User: The target is a DUF541 domain-containing protein from Vibrio, possibly just one domain of it.

Its sequence: MMGRKYKIKYLINTFLILLLSAISFSSMSGSLEIDVTKINPSELDSIRPKIIIQNGEVRLSKVGFSTEKLVLDKPLEHSEARKKLYENVKSMLEKNKNILADIEEGKIPFPNESTKSSVTEALQFNDDFLESASDTLGSDVIDSNKLYFSTSYKGENVVISEVKDWTALEKRSISQVMSDPDNIVNTRLNRPGAVKRASVENGREIIRDLKKGGGEIKKVTAFMISDVLETNYRRMGFSTPNCF

The starting nanobody: AVQLQASGGGFVQPGGSLRLSCAASGFKSNFYVIGWFRQAPGKEREFVSAINLFDGSTYYADSVKGRFTISRDNSKNTVYLQMNSLRAEDTATYYCAAQFGPEFPVRVQGEYRYWGQGTQVTVSS

Where does the nanobody sit?

Expert: The site spans a target helix bearing F125, D128, S132 and D135, strands carrying K164, W166 and F223, and a loop around S26. All structures and binding changes here come from structure prediction, not laboratory measurement. Numbering is sequential along each chain, rather than by an antibody scheme.

User: What does the nanobody mutation F to L at position 104 do?

Expert: F104, in CDR3, rests against target K164, W166 and S175. Leucine is predicted to be tolerated, and the start remains the running best. Of those partners it keeps only W166, while binder R107 gains contacts with target S21 and A22. A smaller hydrophobic side chain seems sufficient.

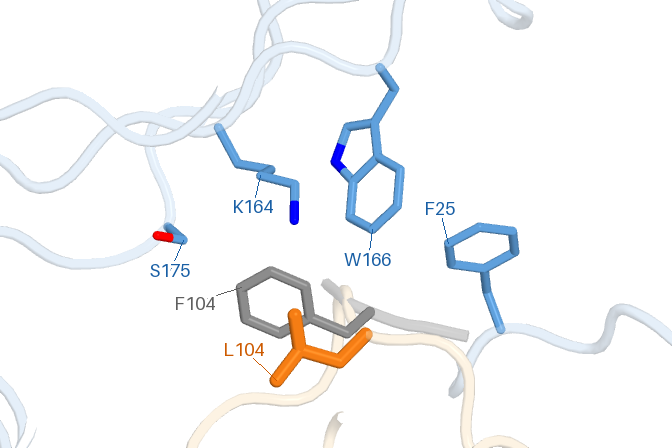
F to L at position 104, with the old side chain gray, the new one orange, and target F25, K164, W166 and S175 blue. Here and below, any dashes link polar atoms that lie close in one sampled model; a bond that most other predictions lack is treated as absent in the text.

User: And L to R at position 53?

Expert: L53, in CDR2, has no consistent target contact. The variant outperforms the start in silico and becomes the running best. Arginine finds no steady partner either. Binder R113 gains a hydrogen bond to target S139, while binder Y32 and F100 lose target D128 and F129, respectively. These shifts do not clearly explain the gain.

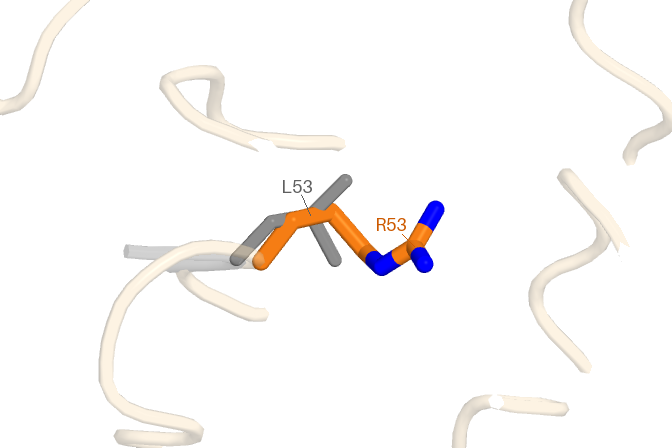
L to R at position 53, with no target residue near enough to draw.

User: What about E to D at position 111?

Expert: E111, in CDR3, forms a salt bridge with target K164 and lies against W166. Aspartate comes out behind in the prediction and is dropped. The bridge survives, but the W166 contact goes, as does binder R113's bond to target S139. Glutamate's extra methylene probably lets it pair charges and touch the ring at once.

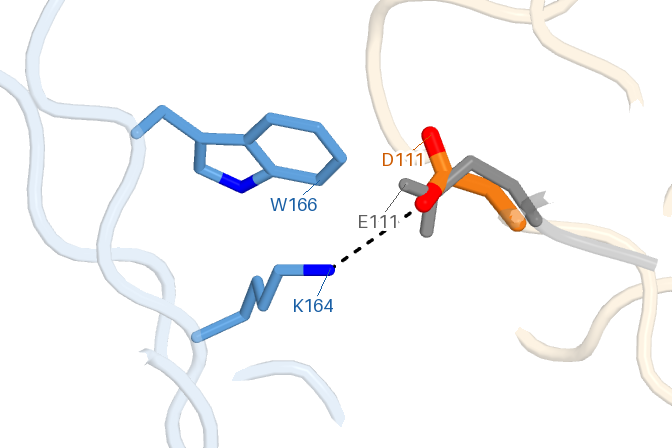
E to D at position 111, beside target K164 and W166.

User: How does P to F at position 102 fare together with Y to N at position 114?

Expert: In CDR3, P102 touches target F223, and Y114 both hydrogen-bonds to and leans on target D135. The pair underperforms in silico and is not kept. F102 retains target F223 and adds S26, but N114 has no stable partner. Binder Y59 and F100 gain contacts, while binder E103 loses target S173. Losing D135 may be the cost, though this round cannot separate the mutations.

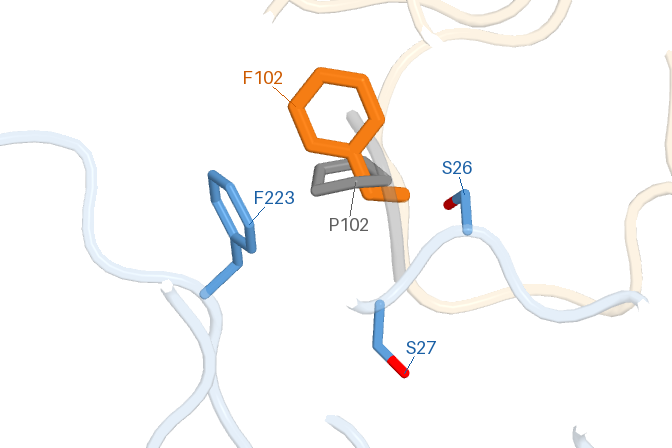
P to F at position 102, near target S26, S27 and F223.

User: And Y to T at position 114, alone?

Expert: This replaces the same tyrosine on target D135. It is predicted to be severely damaging, so Y114 stays. The variant cannot be placed reliably, leaving its contacts unknown. Threonine, like asparagine, is plausibly too short to stand in for the ring and its hydroxyl.

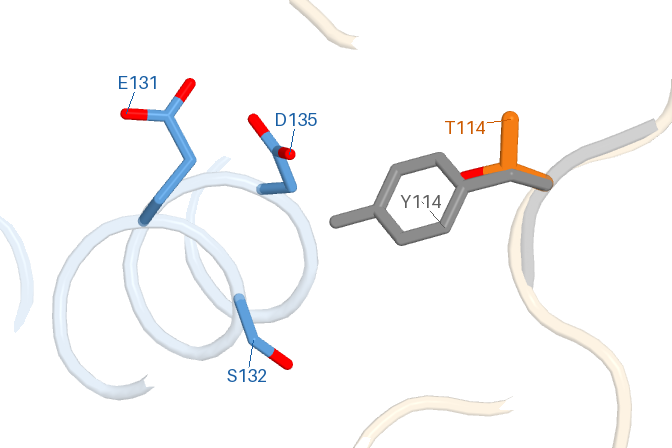
Y to T at position 114, overlaid on the earlier design's pose, with target E131, S132 and D135.

User: What happens with S to K at position 29?

Expert: S29, in CDR1, touches target F125 and hydrogen-bonds to D128 through both backbone and side chain. The variant is expected to be a much weaker binder and is discarded. No trustworthy binding geometry emerges. Although its charge complements aspartate, lysine is probably too long for a spot that fits a small hydroxyl.

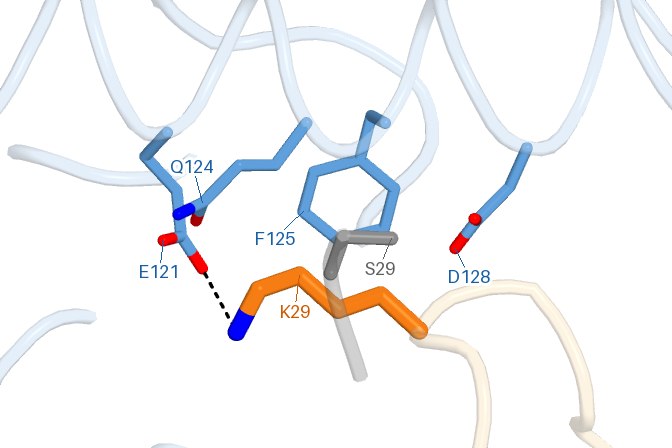
S to K at position 29, with target E121, Q124, F125 and D128.

User: What of F to N at position 100 plus F to V at position 104?

Expert: In the running best, CDR3's F100 contacts target D128 and S132, and its F104 contacts target W166. The combination comes out behind in the prediction and is set aside. N100 hydrogen-bonds to the D128 backbone and still touches S132, and V104 keeps W166, but bonds to target S173 and S139 disappear elsewhere. Reduced hydrophobic surface may be responsible, though neither mutation can be singled out.

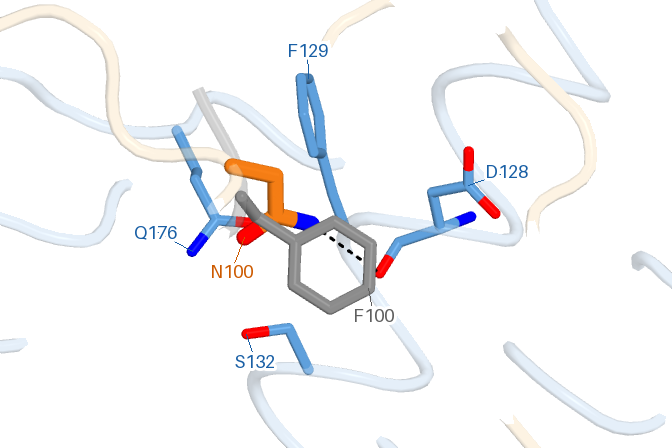
F to N at position 100, among target D128, F129, S132 and Q176.

User: And E to G at position 103?

Expert: E103, in CDR3, hydrogen-bonds to target S173 and T221 and rests on S175. Glycine comes out about level in the prediction, leaving the running best unchanged. It only grazes target F25, S26, W166 and F223. Perhaps glutamate's bonds barely repay the cost of pulling its charge from water.

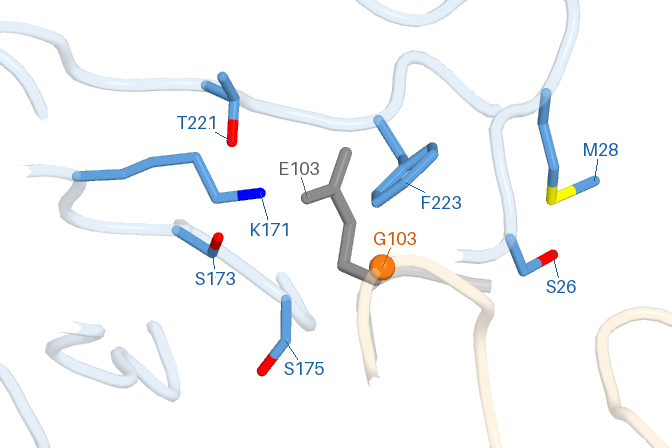
E to G at position 103, with target residues including S173, S175, T221 and F223.

User: How about V to H at position 33?

Expert: V33, in CDR1, lacks a regular target partner. Histidine is predicted to be tolerated but is not carried forward. It touches and hydrogen-bonds to target S26. Binder P102 gains target S175 and binder E103 bridges to target K171, while the bond to target S139 is lost. Extra contacts evidently need not improve a design.

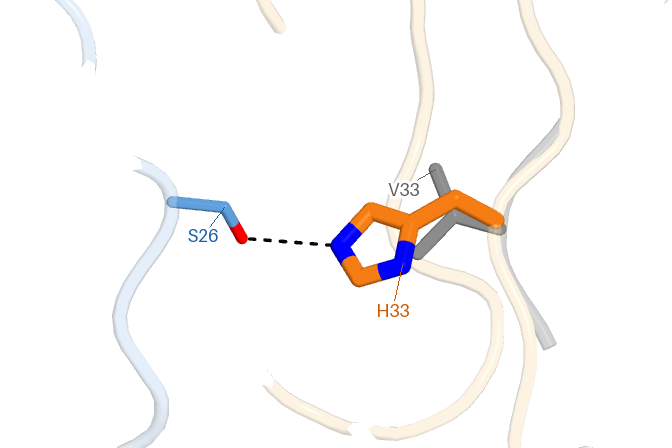
V to H at position 33, next to target S26.

User: What does P to N at position 102 do?

Expert: The proline sits against target F223. Asparagine performs about equally in silico, so the running best stands. It keeps that contact, while binder R113 trades bonds to target D135 and S139 for T136. Proline's ring seems dispensable.

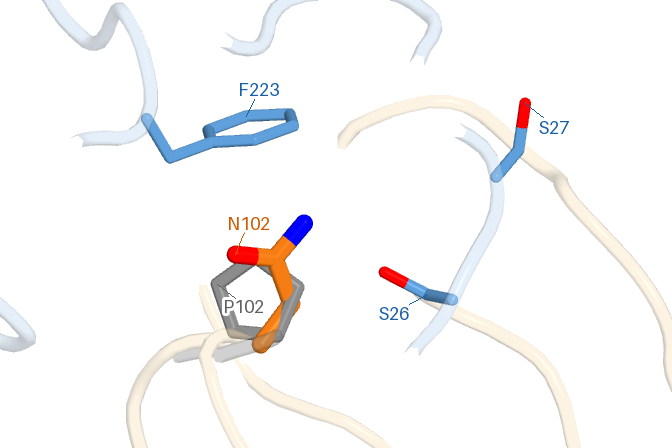
P to N at position 102, near target S26, S27 and F223.

User: And Q to E at position 99 with R to K at position 113?

Expert: Within CDR3, Q99 has no lasting target contact, and R113 hydrogen-bonds to target S139 and the D135 backbone. This pair comes out ahead in the prediction and becomes the running best. E99 merely brushes target S132 and Q176, while K113 lies against target S132 and bonds to it and T136. Lysine may fit these helix hydroxyls better, but the credit belongs to the pair.

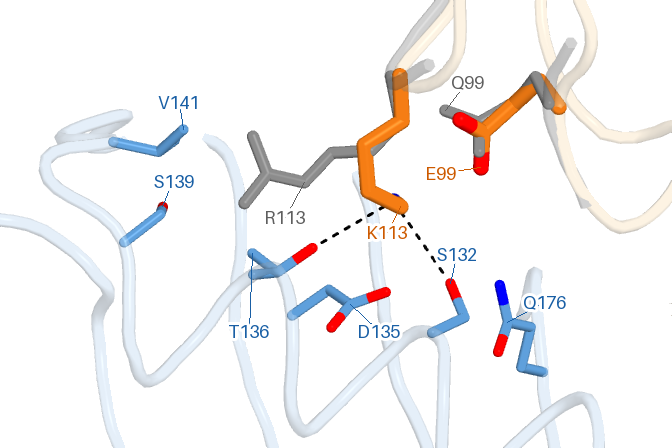
Q to E at position 99 and R to K at position 113, with target residues including S132, D135, T136, S139 and Q176.

User: What about F to I at position 100?

Expert: The phenylalanine lies on target D128 and S132. Isoleucine is predicted to be advantageous and joins the running best. It contacts target D128, F129 and Q176, and binder F27 now reaches D128 too. A compact, branched side chain may fit this helix better while keeping the hydrophobicity that asparagine lacks.

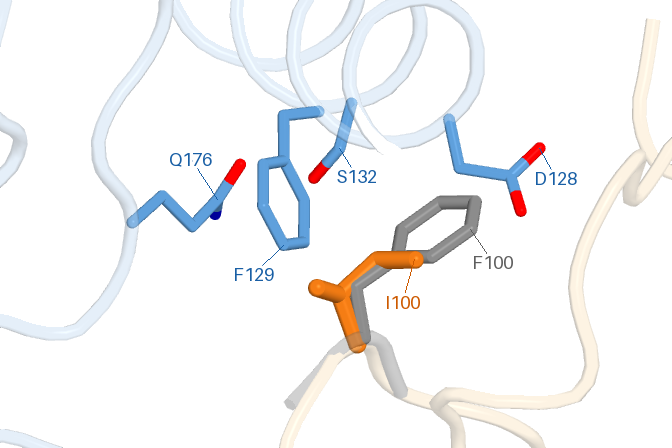
F to I at position 100, among target D128, F129, S132 and Q176.

User: And K to L at position 28?

Expert: K28, in CDR1, lies along target Q124 and D127, near the like-charged K97, and its backbone bonds to target D128. Leucine underperforms by a wide margin in silico, so lysine stays. L28 instead touches target F125 and D128 without the backbone bond, and binder E103 loses target F223. Lysine's reach and charge probably suit this acidic stretch despite K97.

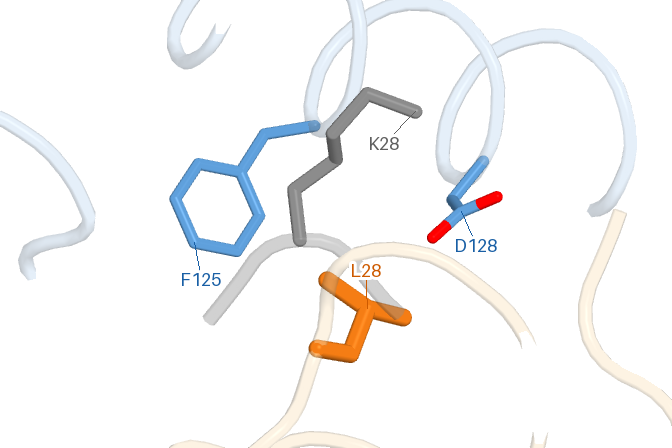
K to L at position 28, with the old binder overlaid on the new pose beside target F125 and D128.

User: How does R to D at position 107 fare?

Expert: R107, in CDR3, hydrogen-bonds to target S24. The charge reversal is predicted to be tolerated, and the running best is unchanged. Aspartate makes no persistent contact, suggesting that this bond contributes little.

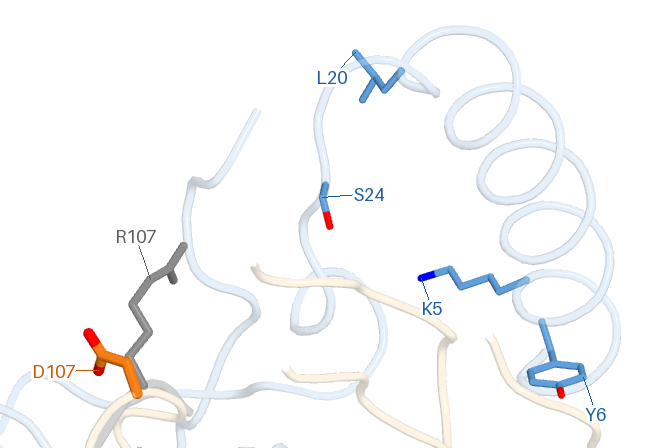
R to D at position 107, with target K5, Y6, L20 and S24.

User: Which design ranks highest overall?

Expert: The one carrying L to R at position 53, Q to E at position 99, F to I at position 100 and R to K at position 113. It is expected to be a much stronger binder than the start, with a confidently modelled interface.

Its sequence: AVQLQASGGGFVQPGGSLRLSCAASGFKSNFYVIGWFRQAPGKEREFVSAINRFDGSTYYADSVKGRFTISRDNSKNTVYLQMNSLRAEDTATYYCAAEIGPEFPVRVQGEYKYWGQGTQVTVSS

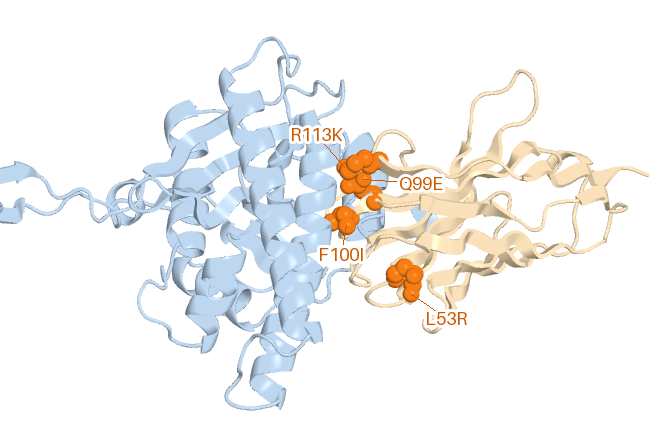
The whole final complex, target pale blue and binder pale orange, with side chains that differ from the start as orange spheres.

User: What does this target want from a binder?

Expert: The predictions favor a close fit along the target helix: lysine at binder position 28 by target Q124 and D127, serine at 29 bonding to D128, isoleucine at 100 against F129, and tyrosine at 114 on D135. They also favor glutamate at 111 spanning target K164 and W166, binder E99 and K113 together, and binder R53 for unclear reasons. Binder F31 and F54 cover target F125 and F223, though neither is varied.

Binder positions 33, 102, 103, 104 and 107 each tolerate the single mutation tried. What the predictions disfavor is lysine's bulk at 29, leucine at 28, and shorter side chains at 111 or 114.